User: The target is a Fur family zinc uptake regulator from Bosea sp. CRIB-10: MAQMTRSTDLDGLIALGTARARSRRQSLTPLRTQVLAVLAAQSRPLGAYDIQRALSASKHMSPISIYRSLEFLMEIGLVHRLATQSAYVLLKRPPAENETLLCLVCRSCGEVDEVSSPAVGQTLGSTLAAASFTPASRLMEVEGDCSDCRRRMSLSHPG

The starting design is a 63-residue minibinder: QEIEFEEVDPELEYGFRRSPETGRPVLVLRERDEDGNEEDVEIEQSPRSRFPDLRAFFRRLRR

A model of the two together, with the target as the first chain:
């Protein structure tokens, strides 16, 4: 059963992003907002080129401006870059201080889901503290098969 | 179909229409440049999108 993003989760994400933008004396410019819109309309990660193509159909823009927008959106916690795919995803909620957010990527359809794990977060936090390492992010990526794709595969070759 | 636009900031508005081919929501982002020209970007919402209420999303960005 797919869960919709809760209003309180969205409020938290936007509030955190807005506060971080303000602390940097920045704002969600039209381009940054348009990049968010492209990502929000999808459930799968998009590369910078895919984002540029979606926006360039209606306006001219440089690849550098897309990368700078994505970089800013990551700094304020709205966007995450998947390390193994060179692709970007809009987060549904901010990770709590002692939680690890698990980004579940379906290898069949490319769609993404997010779950949190306080237990993983606590273990990671203890390990990093012992190493005197301060993490910048508590997000982990897991590739697998979503239930829809597994169901589709068990029905195999309809028609 | 008439689109009711809402403002994100003075230079950017958003609205929605339906795709006649798929029936899905299409987000329309209207930007006004410094010369007063308007440009629209249309983004069809994926059927598997985990942000089903994009209007609620953009309303929160207005602050």
């Amino acid at each position: 059963m797919a869960q919709m993003t809760r209003s309180t989760d969205l409020d938290g994400l936007i509030a955190l992003g807005t506060a971080r933008a303000r602390s940097r004396r920045q704002s969600l410019t039209p381009l940054r907002t348009q990049v968010l819109a492209v990502l929000a309309a999808q459930s799968r990660p998009l590369g910078a080129y895919d984002i540029q193509r979606a926006l360039s159909a209606s306006k001219h823009m440089s690849p550098i401006s897309i990368y700078r927008s994505l970089e800013f959106l990551m700094e304020i916690g709205l966007v995450h870059r998947l390390a193994t795919q060179s692709a970007y995803v809009l987060l549904k909620r901010p990770p709590a201080e002692n939680e690890t957010l698990l980004c579940l990527v379906c290898r069949s359809c490319g769609e993404v889901d997010e779950v949190s794990s306080p237990a993983v977060g606590q273990t990671l936090g203890s390990t990093l503290a012992a190493a005197s390492f301060t993490p910048a992010s508590r997000l982990m990526e897991v590739e697998g098969d979503c239930s829809d794709c597994r169901r589709r595969m068990s029905l195999s070759h309809p028609g | 179909q008439e689109i009711e636009f809402e403002e994100v900031d003075p230079e950017l508005e958003y609205g929605f229409r339906r795709s006649p081919e798929t029936g899905r929501p299409v987000l329309v982002l209207r930007e006004r440049d410094e010369d007063g020209n308007e440009e629209d970007v249309e983004i069809e919402q994926s059927p598997r999108s985990r942000f089903p209420d994009l209007r609620a999303f953009f309303r929160r960005l207005r602050r």

Where does it sit?

Model: Its strands and helix cover the target's helical surface from Pro30 to Ala41, reaching Leu10 and Ile14 on one side and Leu55 and Lys59 on the other. A binder loop runs past the target's Gln42 toward Lys92 and Glu111. All structures and binding effects here are computed, with no experimental measurement behind them.

User: The first trial is S49N/F58Y. The binder's Ser49 hydrogen-bonds to the backbone of target Ala40, and its Phe58 rests on target Thr33 and Ala37. Does the variant gain or lose affinity?

Model: It is predicted to lose a great deal, and no reliable binding mode emerges. The added hydroxyl may suit that close nonpolar contact poorly, or asparagine may disturb the loop.

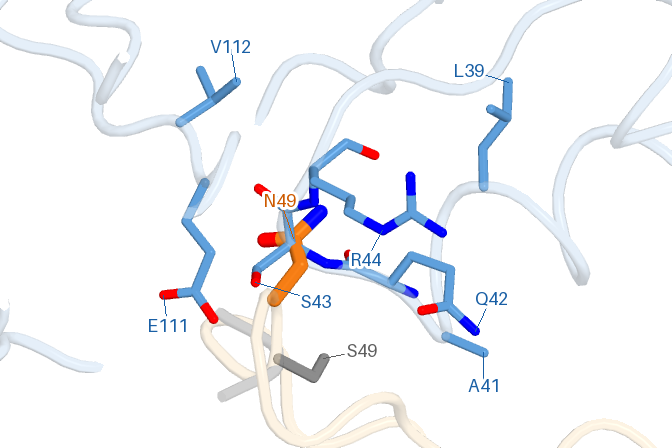
S49N laid onto the earlier design's pose near target Ala41, Gln42 and Ser43, with the old side chain gray, the new one orange and target residues blue. These views use one predicted model apiece and draw its polar contacts as dashes; a bond that most other predictions lack is treated as absent in the text.

User: In D40S/R50N, binder Asp40 starts with a backbone hydrogen bond to target Ser58. Binder Arg50 lies against the like-charged target Lys92 and bonds to the Val112 backbone. Does this weaken or strengthen binding?

Model: It weakens predicted binding and leaves the placement uncertain. Asparagine probably lacks arginine's reach, though D40S may contribute too.

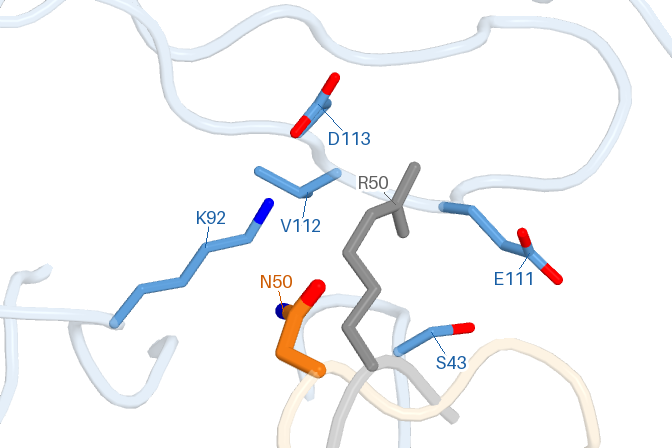
R50N with target Lys92, Glu111 and Val112.

User: Binder Val41 contacts target Leu55, while binder Gln45 only grazes target Ala41. Is binding preserved, improved or reduced following V41F/Q45N?

Model: Sharply reduced, in the prediction, with no trustworthy complex. An aromatic ring may crowd the space valine fills, but the two mutations cannot be separated.

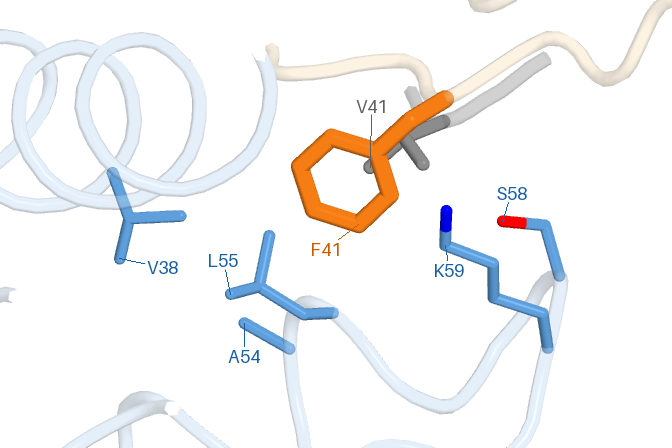
V41F with target Val38, Leu55 and Lys59.

User: Does Q45P alone, at that glutamine brushing target Ala41, make the binder stickier?

Model: No, it is predicted to be far less sticky, without a settled position on the target. So little contact is at stake that the backbone is the likelier cause: proline restricts the loop's shape and removes an amide hydrogen.

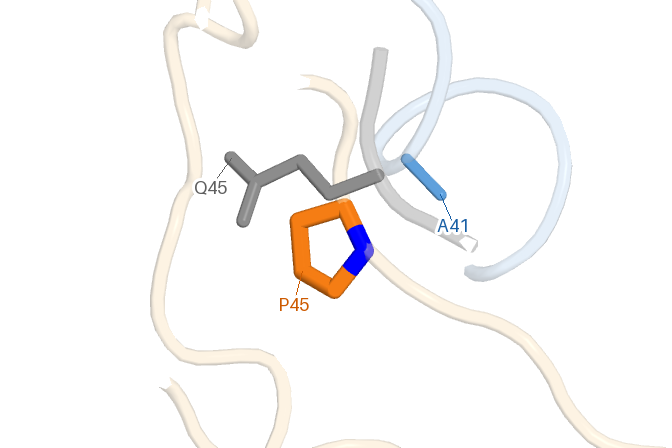
Q45P with target Ala41.

User: Binder Glu31 touches target Pro30, hydrogen-bonds to Gln34 and forms a salt bridge with Lys59. Binder Glu42 has no lasting contact. Does E31Y/E42P make the binder stick better?

Model: No, modelled binding is much worse and the docking is unreliable. Proline can break a strand's hydrogen bonding, and tyrosine may be too bulky here.

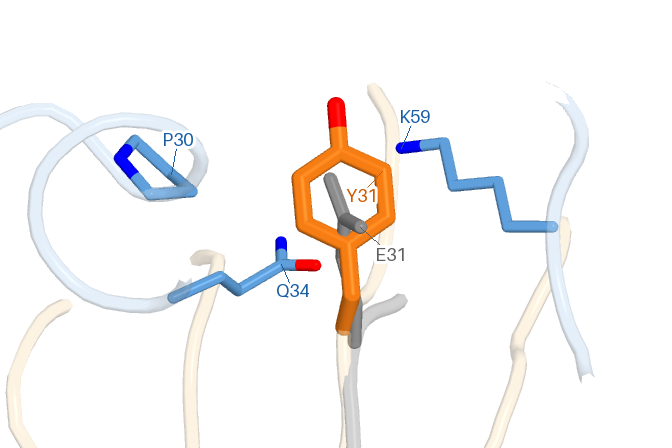
E31Y with target Pro30, Gln34 and Lys59.

User: For E44K/P52L, binder Glu44 skims target Ala41 and Gln42, and binder Pro52 leans on target Met4. Is affinity gained or lost?

Model: Predicted affinity falls steeply, and no convincing pose remains. These few contacts explain little, although proline may help shape the approach to the binder's helix.

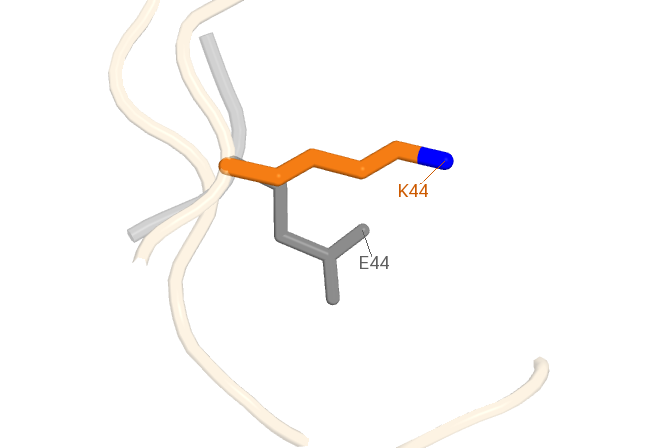
E44K laid onto the earlier design's pose, with no target residue near enough to draw.

User: Binder Leu27 hardly reaches target Ala37. Binder Arg48 forms salt bridges with target Glu111 and Asp148, close to the positive Arg152. Does L27K/R48A weaken or strengthen binding?

Model: It greatly weakens computed binding, leaving no dependable arrangement. Alanine cannot pair with those acids, and lysine may bring charge into a greasy spot. Either could account for it.

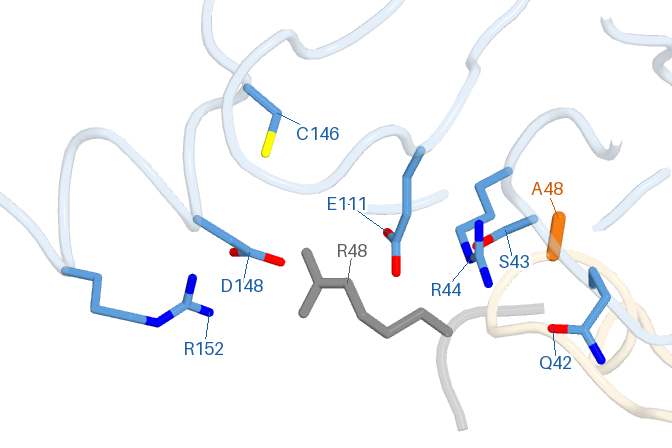
R48A laid onto the earlier design's pose near target Glu111, Asp148 and Arg152.

User: E31H/S46D changes the binder glutamate that meets target Pro30, Gln34 and Lys59. It also changes binder Ser46, which touches target Gln42 and bonds backbone to backbone with Ala41. Is binding preserved, improved or reduced?

Model: Improved, by prediction, so this becomes the best design so far. Binder His31 stays on target Pro30 and hydrogen-bonds to Lys59. Binder Asp46 keeps serine's contacts and adds packing and a hydrogen bond with target Ser43. That may steady the loop, though neither mutation can take sole credit.

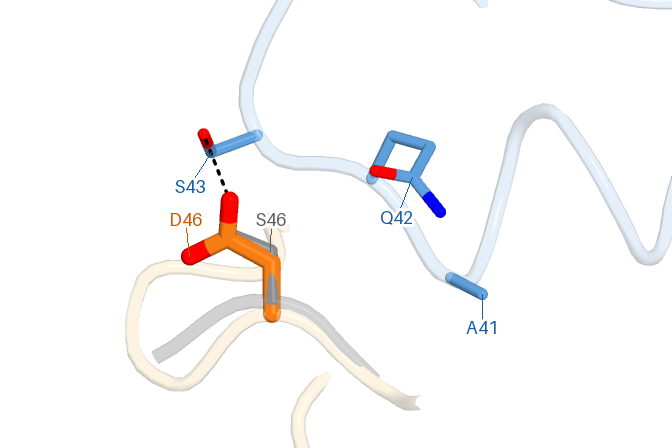
S46D with target Ala41, Gln42 and Ser43.

User: In that design, binder Ser49 sits against target Ala41. Binder Arg60 contacts target Leu10 and Ile14, hydrogen-bonds to Ser7 and pairs with Asp11. Does S49V/R60A make it stickier?

Model: No, it is predicted to be much less sticky, with no credible pose. Alanine offers neither arginine's charge nor its long nonpolar stem, and valine may also strain the loop.

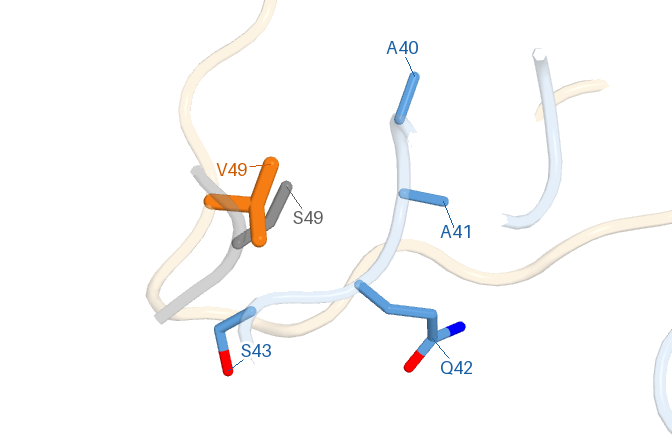
S49V with target Ala40, Ala41, Gln42 and Ser43.

User: Neither Ile3 nor Val26 of the binder touches the target consistently. Does I3V/V26I make it stick better?

Model: No, predicted binding is worse. The new residues also stay off the target, so contacts do not explain the drop.

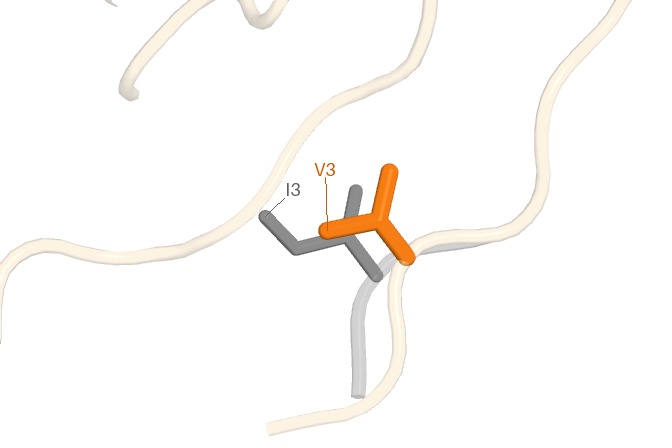
I3V, with no target residue close enough to show.

User: Q45P/S49V alters two binder residues at target Ala41, with Gln45 grazing it and Ser49 resting on it. Does affinity rise or fall against the best design so far?

Model: It falls a long way in the prediction. Binder Pro45 packs against target Ala41 and binder Val49 against target Gln42, but binder Arg50 loses its contact with target Lys92 and its hydrogen bond to the Leu90 backbone. A stiffer loop may gain local packing while misplacing its neighbor.

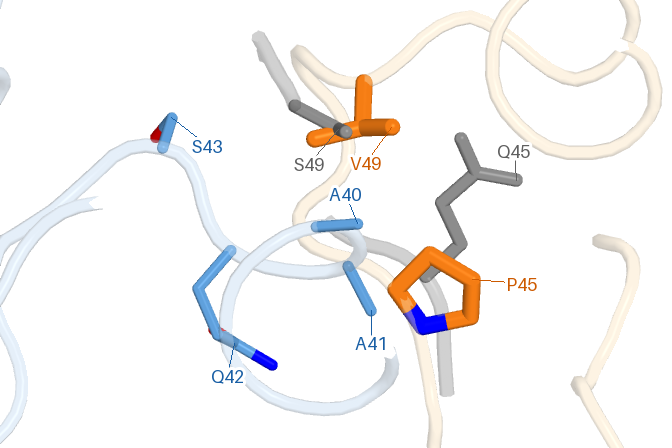
S49V and Q45P with target Ala40, Ala41, Gln42 and Ser43.

User: Binder Asp9 lightly touches target Leu28 and Pro30. Binder Phe51 lies among target Leu10, Ala40, Leu90 and Lys92. Does D9N/F51V weaken or strengthen binding?

Model: It strengthens predicted binding, and both mutations are carried forward. Binder Asn9 only brushes target Leu28. Binder Val51 touches fewer residues than the ring did, but it and Arg50 now form backbone hydrogen bonds with target Ala40, and Arg50 also meets target Ser43. The smaller side chain plausibly lets the loop settle closer, although D9N may share in the gain.

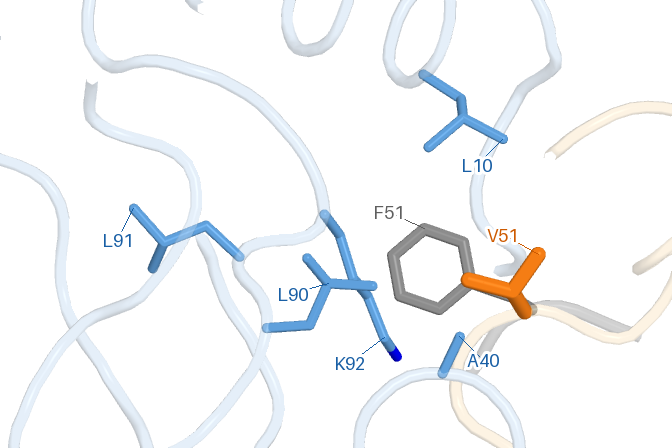
F51V with target Leu10, Ala40, Leu90 and Lys92.

User: Binder Glu39 now hydrogen-bonds to target Ser58 and forms a salt bridge with Lys59. Is binding preserved, improved or reduced following E39Q?

Model: The prediction is improved, making this the best design so far. Binder Gln39 simply lies against target Lys59. Elsewhere, binder Arg50 trades packing on target Ser43 for Ala40, and binder Phe57 leaves target Leu10. The contacts give no clear reason, but the salt bridge appears dispensable, perhaps because it barely repays the cost of shedding water.

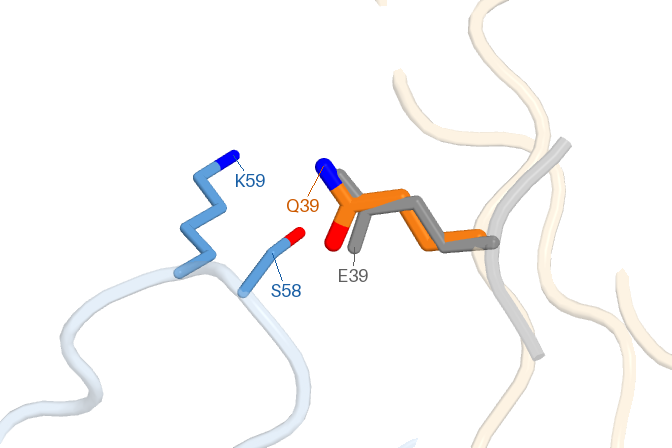
E39Q with target Ser58 and Lys59.

User: Binder Leu61 contacts target Ile14 and Leu36. Does L61I make the binder stickier?

Model: No, it is predicted to be about equally sticky, and leucine stays. Isoleucine keeps target Ile14 and exchanges Leu36 for Leu28, suggesting that this hydrophobic patch accepts either shape.

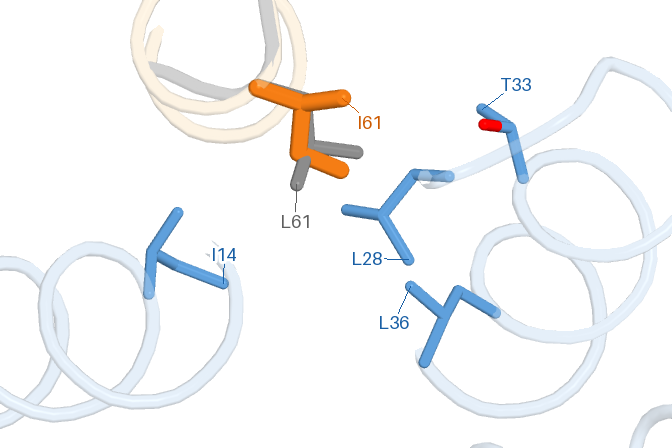
L61I with target Ile14, Leu28 and Leu36.

User: D46S/L61R changes that same leucine, along with binder Asp46, which bonds to the backbone of target Ala41 and touches Gln42 and Ser43. Does the binder stick better?

Model: No, computed binding is far worse and the binder shifts. Its Ser46 scarcely reaches target Gln42, its Arg61 finds no steady partner, and its Glu6 approaches the like-charged target Asp11. Binder Val8 and Leu12 move onto target Ile14, while contacts with target Pro30, Thr33 and Lys59 are lost. Serine held the backbone bond in the starting design, so a charge on the hydrophobic patch is the stronger suspect, though this is not isolated.

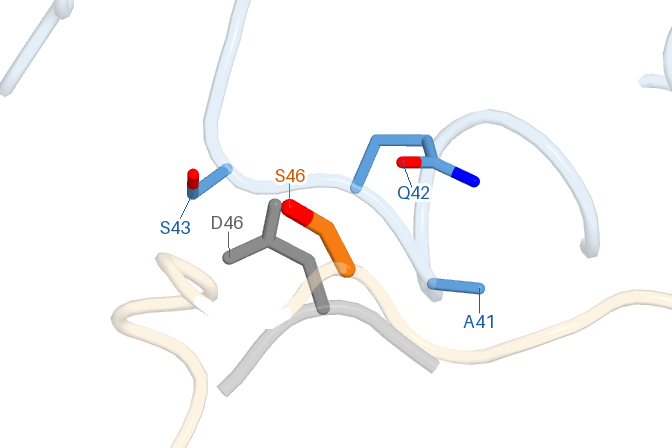
D46S with target Ala41, Gln42 and Ser43.

User: Binder Phe58 covers target Thr33 and Ala37. Does the F58G variant gain or lose affinity?

Model: It loses heavily in the prediction, with no well-defined complex. Glycine removes the ring that covers these small residues and probably loosens the binder's helix as well.

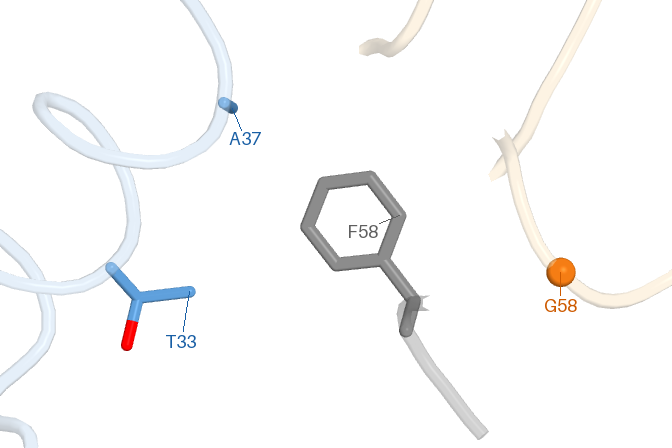
F58G laid onto the earlier design's pose beside target Thr33 and Ala37.

User: Binder Glu11 rests on target Pro30, and binder Asp46 still meets target Ala41, Gln42 and Ser43. Does E11M/D46F weaken or strengthen binding?

Model: Predicted binding is much weaker, and the binder cannot be placed with confidence. A large ring may not fit this close polar contact, but methionine's role remains unresolved.

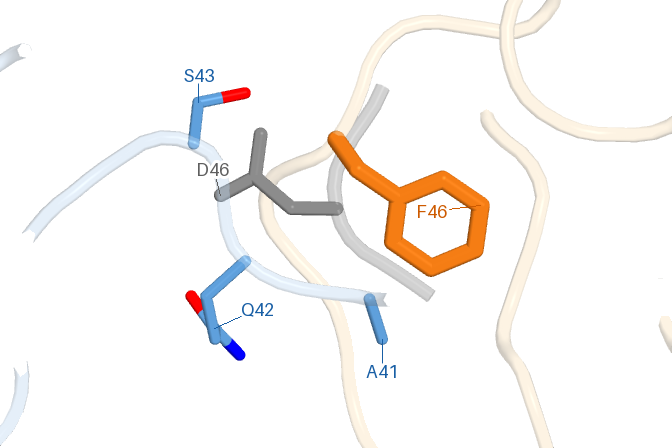
D46F with target Ala41, Gln42 and Ser43.

User: Which design is best overall?

Model: The one carrying D9N/E31H/E39Q/S46D/F51V, which has a confidently modelled interface and is predicted to bind far better than the start: QEIEFEEVNPELEYGFRRSPETGRPVLVLRHRDEDGNEQDVEIEQDPRSRVPDLRAFFRRLRR

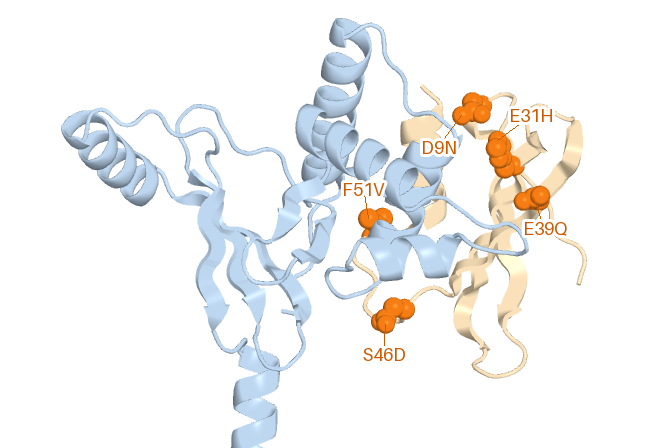
The whole final complex, with the target pale blue, the binder pale orange and side chains that differ from the start as orange spheres.

User: What does this target want from a binder?

Model: The predictions favor nonpolar cover over its helices. Binder Phe58 lies on target Thr33 and Ala37, supported by binder Leu12, Val41, Ile43, Leu54 and Phe57. Leucine or isoleucine suits binder position 61, beside target Ile14.

They also favor a binder loop close enough to form backbone hydrogen bonds with target Ala40, Ala41 and Gln42, with a small polar residue at 46, serine at 49 and a compact valine at 51. Binder arginines meet the surrounding acids: Arg48 pairs with target Glu111 and Asp148, Arg50 with Glu114, and Arg60 with Asp11. Near target Lys59, histidine and glutamine serve without a salt bridge.

The predictions argue against proline at binder position 45 and against stripping away the Phe58 ring. With less certainty, since these mutations come in pairs, they disfavor shortening those arginines, adding charge at 61, and placing large aromatic rings at 31, 41 or 46.